Editing a minibinder against a HIT family protein

The target is a HIT family protein from Erysipelotrichaceae bacterium.

Target sequence: MCVFCKIAKHEIPSKVVYEDDVVLAFLDIQPVTKGHTLIIPKKHYANYAETPSDVVARVHEVAVLLTKRYDEVLKPAGFNLLSNMHEAAGQTMFHTHFHLIPRYDENDGLLLKFSHLSDADCSAEECQKLMQK

Starting binder sequence: QSAEDAKDNEEFLASARERLREAKERNVRALLDVARDFTEEFSRRFPVDEFKDLDNRFLLVLLRYMSW

Backbone model:
Amino acid sequence: MCVFCKIAKHEIPSKVVYEDDVVLAFLDIQPVTKGHTLIIPKKHYANYAETPSDVVARVHEVAVLLTKRYDEVLKPAGFNLLSNMHEAAGQTMFHTHFHLIPRYDENDGLLLKFSHLSDADCSAEECQKLMQK
Amino acid sequence: QSAEDAKDNEEFLASARERLREAKERNVRALLDVARDFTEEFSRRFPVDEFKDLDNRFLLVLLRYMSW
Repeated sequence: MCVFCKIAKHEIPSKVVYEDDVVLAFLDIQPVTKGHTLIIPKKHYANYAETPSDVVARVHEVAVLLTKRYDEVLKPAGFNLLSNMHEAAGQTMFHTHFHLIPRYDENDGLLLKFSHLSDADCSAEECQKLMQK
Repeated sequence: QSAEDAKDNEEFLASARERLREAKERNVRALLDVARDFTEEFSRRFPVDEFKDLDNRFLLVLLRYMSW
């Protein structure tokens, strides 16, 4: 049984910040920042790519609504919105979910690290050619 | 015995919590492997419909480390 499905059915308690017939938004129990929010479809889909487009659209409408509410209440300096697809990207719960993460300063709990590959390793031209019909 | 069963259940949850915490510090694959192993043992040890309160407690242990 999926933990997020149980949360969506209110079988496991959560700190809900938004709910309608399609989506539920609740606070992460181990937040990386104040207001770290999970927005999930109530129906089970394995990841973002497998989620119907109308459901994804509703998630994003709710995310925008919540950014405006958080701007008023918590006054963050910004937000990250992210959804991991598959293990390689860090997905650990295989029910579609979006993190809405308010950001306050460089010392908050979300650390993003980047390394840039050389053109020989990740040519944009080659990738574009592969993606063309 | 009920007291021994309650102690065994708490030891199971404490073990799951600590091993999930350690695995999360290593990498995502380690975390998924530990979570799978404990989920399989939990299902074998505690049939789902008989222990609903314990099921929820176990699922909350998973949620703490596996919300990404």

All structures and outcomes here are computed predictions, plausible but not checked by measurement.

Mutant 1 gives the binder alanine in place of Leu60, asparagine in place of Arg64 and isoleucine in place of Ser67. Predicted effect: unfavorable for binding. In the parent sequence, Leu60 and Arg64 of helix 3 rest on target Ile12 and Gln30 respectively, and Ser67 in the tail hydrogen-bonds to target Asp28. Isoleucine has no hydroxyl for that bond, but the mutant cannot be reliably placed on the target, so the cause stays open.

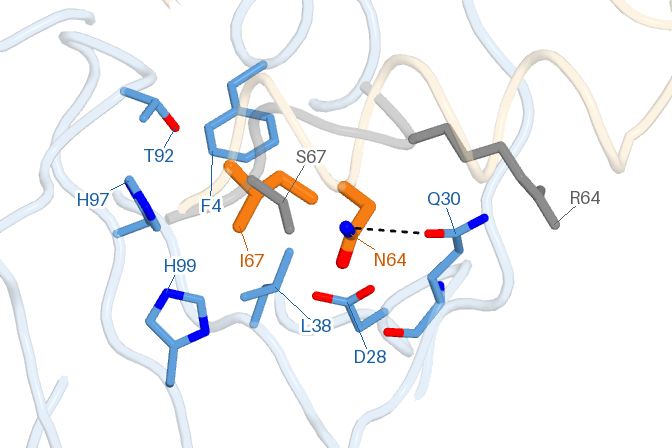
Isoleucine in place of Ser67 and asparagine in place of Arg64, with old side chains gray, new ones orange and target residues, including Asp28 and Gln30, blue. These views use one predicted model apiece and draw its polar contacts as dashes; the text goes by what most predictions agree on, which may be fewer bonds.

In mutant 2, with glutamate in place of Asp5, predicted affinity holds steady. Neither acid makes a lasting target contact from this spot in helix 1, and the parent sequence stays.

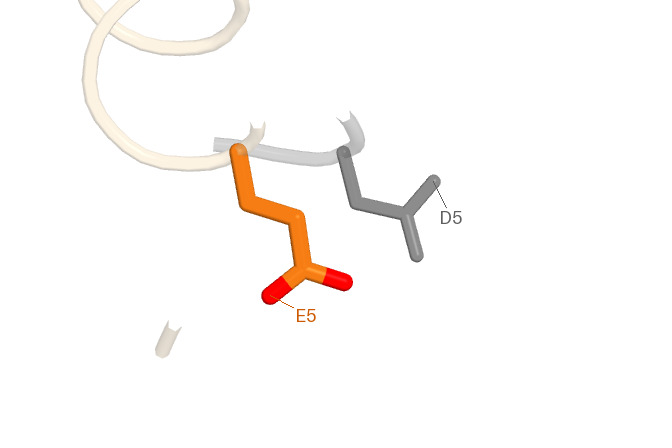
Glutamate in place of Asp5, with no target residue near enough to draw.

Mutant 3, with isoleucine in place of Leu32 and valine in place of Leu63, is expected to grip the target less tightly. Binder Leu32, in helix 2, lies against target Glu87, Thr92 and Phe94, while Leu63 covers target Val3, Phe4 and Ile29. Both replacements branch close to the backbone, which may suit the helices and these surfaces poorly, though no dependable bound structure emerges to show it.

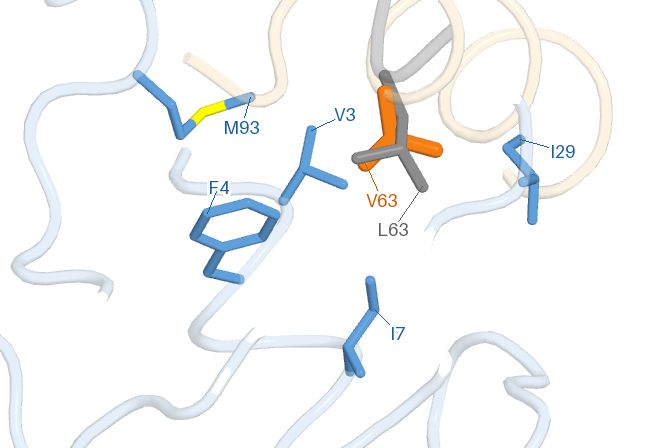
Valine in place of Leu63, near target Val3, Phe4, Ile7 and Ile29.

For mutant 4, glutamate in place of Val48 with methionine in place of Leu59 is modelled as an affinity-enhancing change. Met59 keeps the leucine's contacts with target Val3, Lys6 and Ile12 and also reaches target Met1. In the binder's loop, Glu48 grazes target Lys6 where valine had no steady contact, and binder Asp55 gains a salt bridge to that lysine. Either charge pairing or packing could be responsible. Both edits enter the parent sequence.

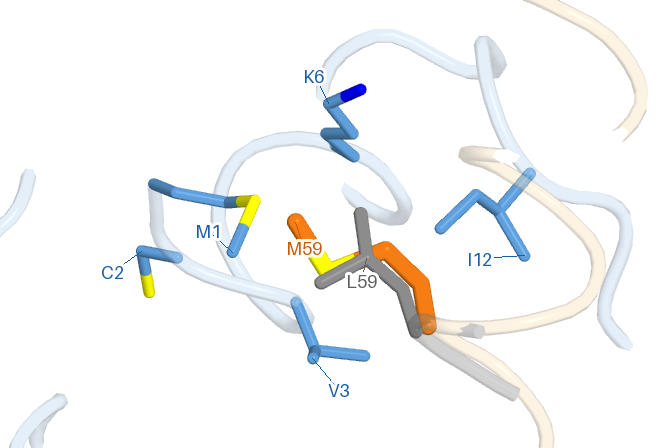
Methionine in place of Leu59, near target Met1, Val3, Lys6 and Ile12.

Mutant 5 has arginine in place of Asp33, valine in place of Glu48 and leucine in place of Met59. Predicted effect: strongly unfavorable for binding. It undoes the edits just adopted and reverses a charge on helix 2 that had no steady target partner. The size of the drop suggests that Arg33 adds a cost of its own, but the binder's placement is too uncertain to say how.

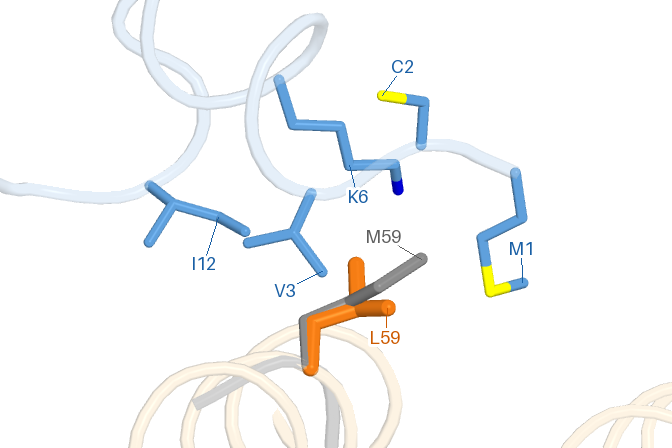
Leucine in place of Met59, near target Met1, Val3, Lys6 and Ile12.

In mutant 6, with alanine in place of Met59, computed affinity rises. Of the methionine's target partners, Met1, Val3, Lys6 and Ile12, alanine keeps only Lys6, while neighboring binder Phe58 now settles on target Met1. A small side chain may let helix 3 seat more comfortably, even though it touches less. Ala59 is carried forward.

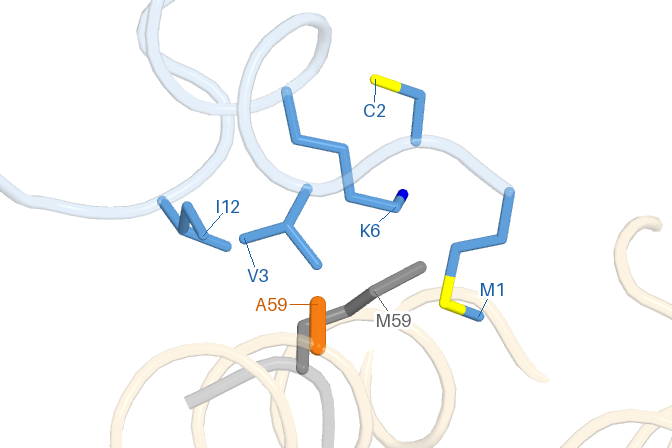
Alanine in place of Met59, near target Met1, Val3, Lys6 and Ile12.

Mutant 7, with lysine in place of Arg29, valine in place of Ala59 and proline in place of Arg64, is predicted to grip the target far less tightly. In the parent sequence, Arg29 forms a salt bridge with target Glu87, Ala59 meets target Lys6 and Arg64 meets target Gln30. Proline lacks the backbone amide hydrogen that a helix uses, making it a natural suspect, but the edits arrive together and yield no trustworthy complex.

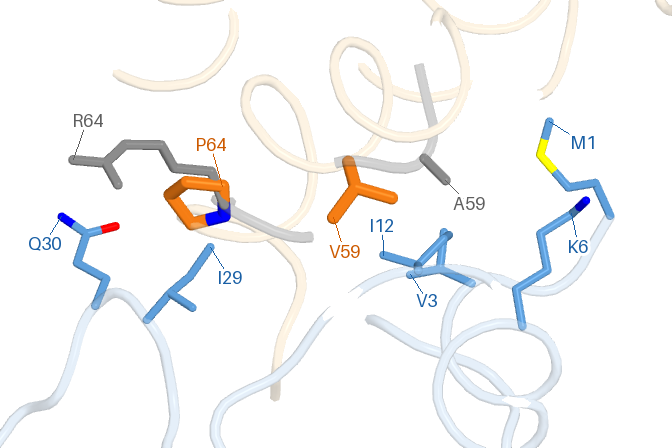
Valine in place of Ala59 and proline in place of Arg64, near target Lys6, Ile12, Ile29 and Gln30.

For mutant 8, isoleucine in place of Ala59 with phenylalanine in place of Trp68 is modelled as a sharply affinity-reducing change. Trp68, the binder's terminal residue, nestles against target His36, Leu82, His99 and Ile101, and its backbone hydrogen-bonds to target Thr92, Met93 and His97. A smaller ring may underfill this pocket, and isoleucine may crowd position 59. Without a credible bound structure, both remain guesses.

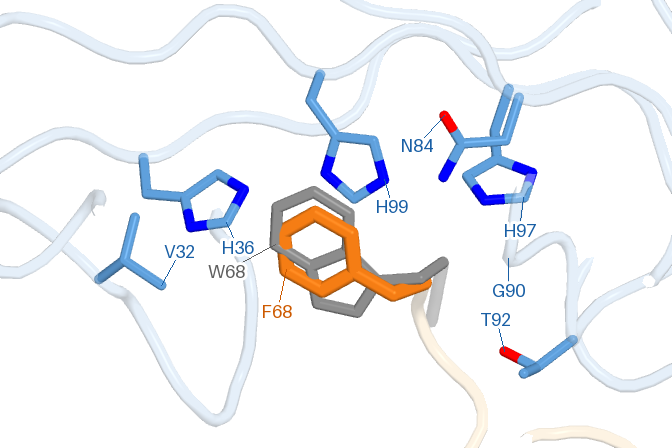
Phenylalanine in place of Trp68, near target His36, Thr92, His97 and His99.

Mutant 9 has threonine in place of Asp55. Predicted effect: favorable for binding. This helix 3 position leans on target Met1 both before and after the edit. Nearby, binder Glu48 gains a salt bridge to target Lys6, while also approaching the like charge of target Glu11, and binder Ala59 leaves the lysine. Removing one acid may free the lysine to pair with the other. Thr55 joins the parent sequence.

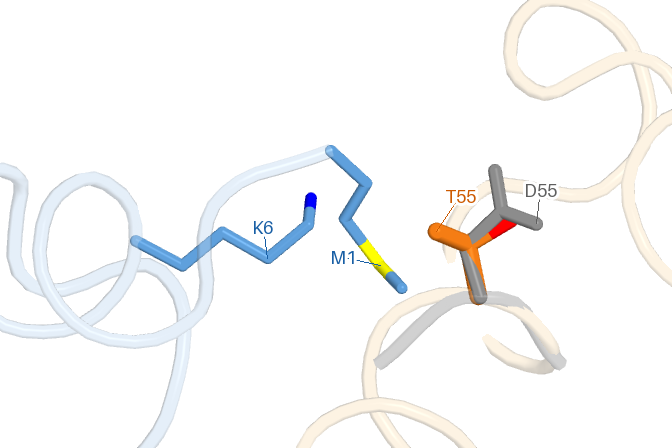
Threonine in place of Asp55, near target Met1 and Lys6.

In mutant 10, with alanine in place of Phe38, predicted affinity falls steeply. Neither residue has a steady target contact, yet the contacts of helix 2 rearrange. Binder Arg29 loses its salt bridge to target Glu87, binder Leu32 leaves that glutamate and binder Leu31 leaves target Thr92. Instead, binder Asp33 brings a like charge near the glutamate, and binder Arg36 reaches target Thr92 and Met93. Phe38 probably supports the fold that positions this helix.

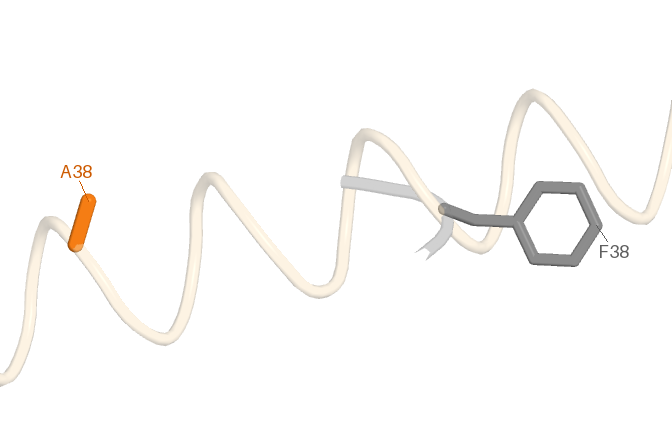
Alanine in place of Phe38, with the old binder laid onto the new pose and no target residue near enough to draw.

Mutant 11, with alanine in place of Arg19, is expected to grip the target about as tightly as the parent sequence. This helix 1 position engages the target in neither form, and the edit is not kept.

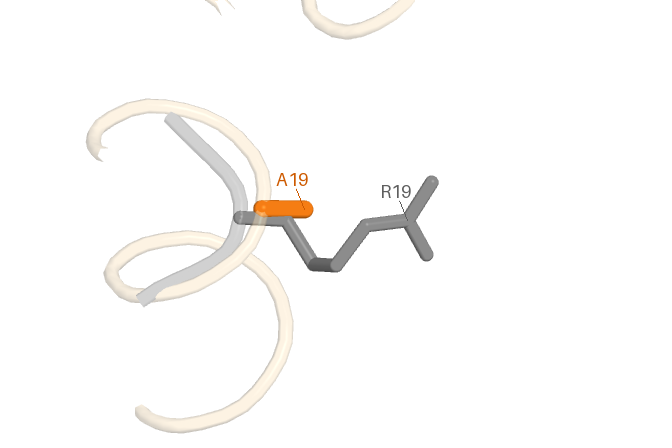
Alanine in place of Arg19, with no target residue within drawing range.

For mutant 12, glutamate in place of both Ser43 and Asp49 is computed to be a strongly affinity-reducing change. Position 49, in a loop, stays free of the target. Unlike serine, Glu43 on helix 2 bonds to the backbone of target Met1 and forms a salt bridge with target Lys6, close to the negative target Glu11. Binder Arg36 and Ala59 also gain contacts, but binder Arg29, Leu31 and Leu32 suffer the same losses as in mutant 10. The new attraction may pull helix 2 out of a better position.

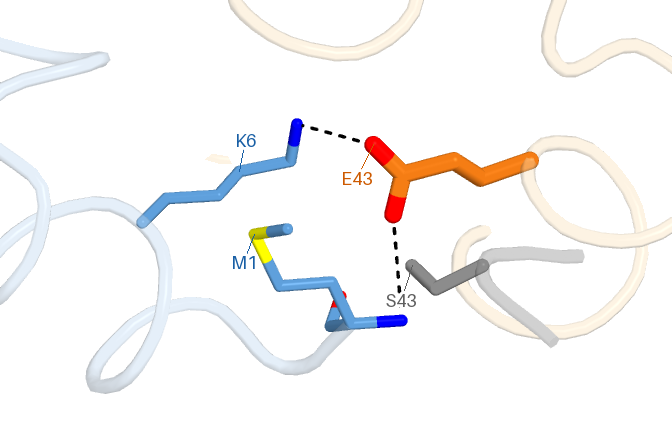
Glutamate in place of Ser43, near target Met1 and Lys6, with the old binder laid onto the new pose.

Mutant 13 has arginine in place of Ser15. Predicted effect: neutral for binding. The serine has no steady target partner, and even the long arginine finds none from helix 1. The parent sequence is unchanged.

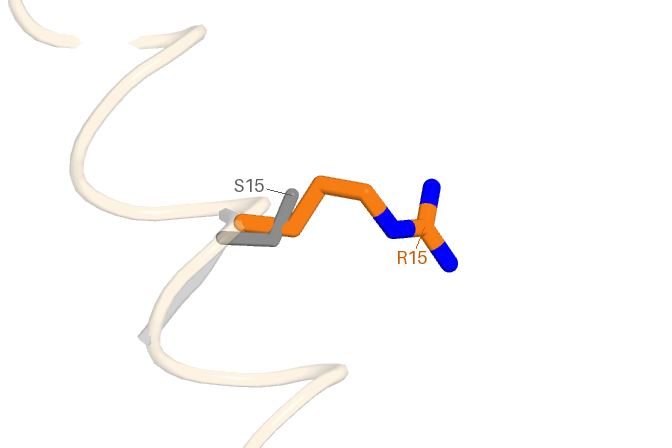
Arginine in place of Ser15, with no target residue close enough to show.

In mutant 14, with glycine in place of Ala35, glutamate in place of Asp49 and methionine in place of Leu60, modelled affinity rises. Positions 35 and 49 make no lasting target contact, and Met60 covers target Ile12 and Pro13 as leucine does in the parent sequence. Binder Met66 loses touch with target Thr92, and Trp68 with target Ile101, so the contacts do not explain the gain. Glu49 is tolerated here, which points suspicion at Glu43 in mutant 12. All three edits are carried forward.

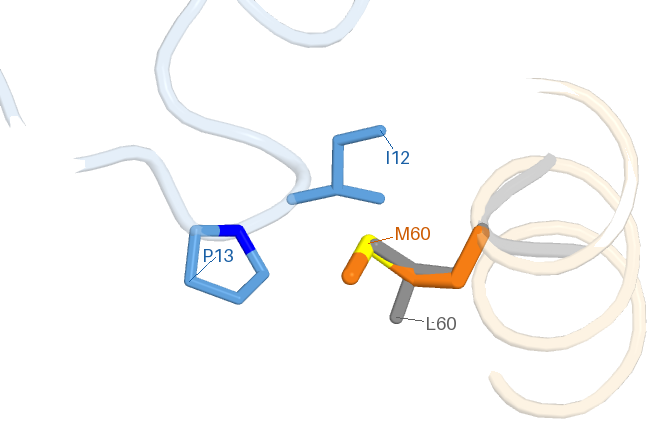
Methionine in place of Leu60, near target Ile12 and Pro13.

Mutant 15, with leucine in place of Ala59, is predicted to grip the target less tightly. Alanine now touches only target Ile12, whereas leucine adds target Met1, Val3 and Lys6, and the tail contacts lost in mutant 14 return. However, binder Asn56 loses its hydrogen bond to target Lys6, and binder Phe58 leaves target Met1. As mutant 6 suggests, bulk here seems to displace useful contacts made by neighbors.

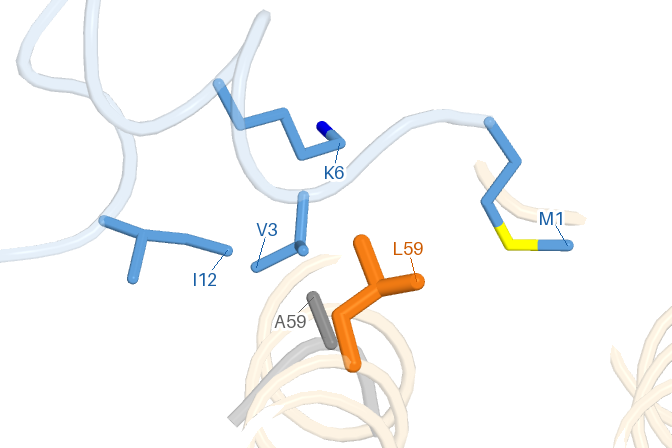
Leucine in place of Ala59, near target Met1, Val3, Lys6 and Ile12.

For mutant 16, alanine in place of Leu32, glutamate in place of Arg64 and alanine in place of Ser67 add up to a large predicted reduction in affinity. Ala32 keeps target Glu87 but no longer reaches target Thr92 or Phe94. Glu64 only brushes target Ile29 and Gln30, where arginine lay against both. Ala67 retains backbone bonds to target His97 and His99 but loses the bonds to target Asp28 and Thr92. Each edit gives something up, and their shares cannot be separated.

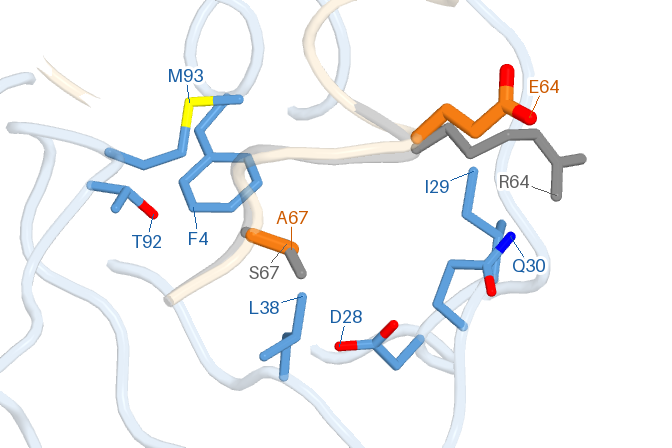
Alanine in place of Ser67 and glutamate in place of Arg64, near target Asp28, Ile29, Gln30 and Thr92.

Mutant 17 has arginine in place of Asn56 and serine in place of Arg64. Predicted effect: unfavorable for binding. Binder Asn56 rests on target Ile12 and hydrogen-bonds to target Lys6 and the backbone of target Glu11. Arginine lies across target Ile12 and Pro13 but makes neither bond, and the short Ser64 only skims target Ile29 and Gln30. Lost hydrogen bonds, thinner packing or both could account for the result.

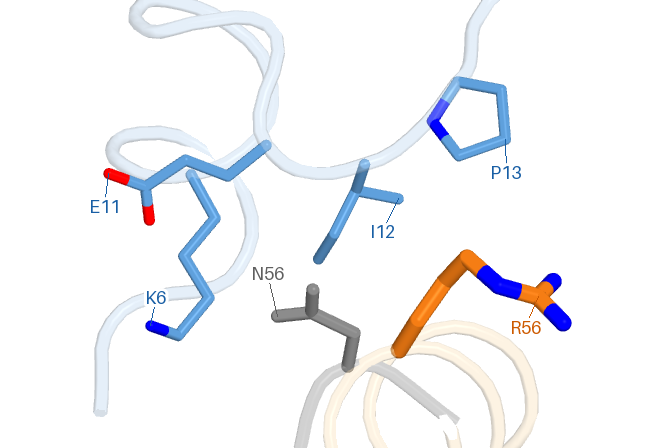
Arginine in place of Asn56, near target Lys6, Glu11, Ile12 and Pro13.

In mutant 18, with threonine in place of Arg64 and histidine in place of Trp68, computed affinity falls sharply. Thr64 keeps target Gln30 but loses target Ile29. His68 preserves the tryptophan's backbone bonds, yet rests on target Thr92 instead of target His36, Leu82 and His99. Binder Ser67 also loses backbone bonds to target Thr92 and His99. The smaller ring probably anchors the tail poorly, although Thr64 may contribute.

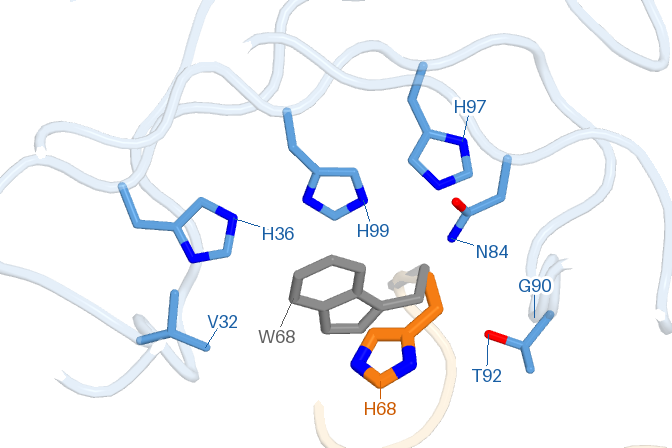
Histidine in place of Trp68, near target His36, Thr92, His97 and His99.

The best design overall is mutant 14, which has a confidently modelled interface and is predicted to bind far better than the start. It carries glycine in place of Ala35, glutamate in place of Val48 and Asp49, threonine in place of Asp55, alanine in place of Leu59 and methionine in place of Leu60.

Final binder sequence: QSAEDAKDNEEFLASARERLREAKERNVRALLDVGRDFTEEFSRRFPEEEFKDLTNRFAMVLLRYMSW

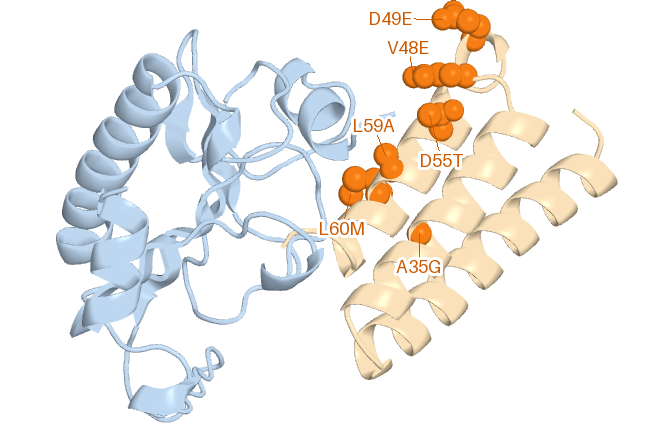
The whole final complex, with the target pale blue, the binder pale orange and side chains that differ from the start as orange spheres.

The predictions favor a binder whose tail hydrogen-bonds through its backbone to target Thr92, Met93, His97 and His99, with a small hydroxyl side chain at 67 for target Asp28 and a large aromatic ring at 68 for the pocket by target His36 and Leu82. On helix 2, they favor a positive Arg29 opposite target Glu87, and nonpolar Val28, Leu31 and Leu32 along the target loop bearing Gly90, Thr92 and Phe94. On helix 3, they favor a hydrogen-bonding Asn56, nonpolar Phe58, Met60, Leu62 and Leu63 over the target's N-terminal region, and a long Arg64 across target Ile29 and Gln30. These preferences rest on modelled contacts and combined edits, so their individual weights are uncertain.

Single edits speak more directly, favoring alanine over leucine or methionine at 59, phenylalanine over alanine at 38, and threonine over aspartate at 55, with binder Glu48 left to pair with target Lys6. The predictions argue against shrinking the terminal ring, putting proline in helix 3, or gaining new contacts at the expense of those that seat helix 2. The helix 1 positions tried make little difference.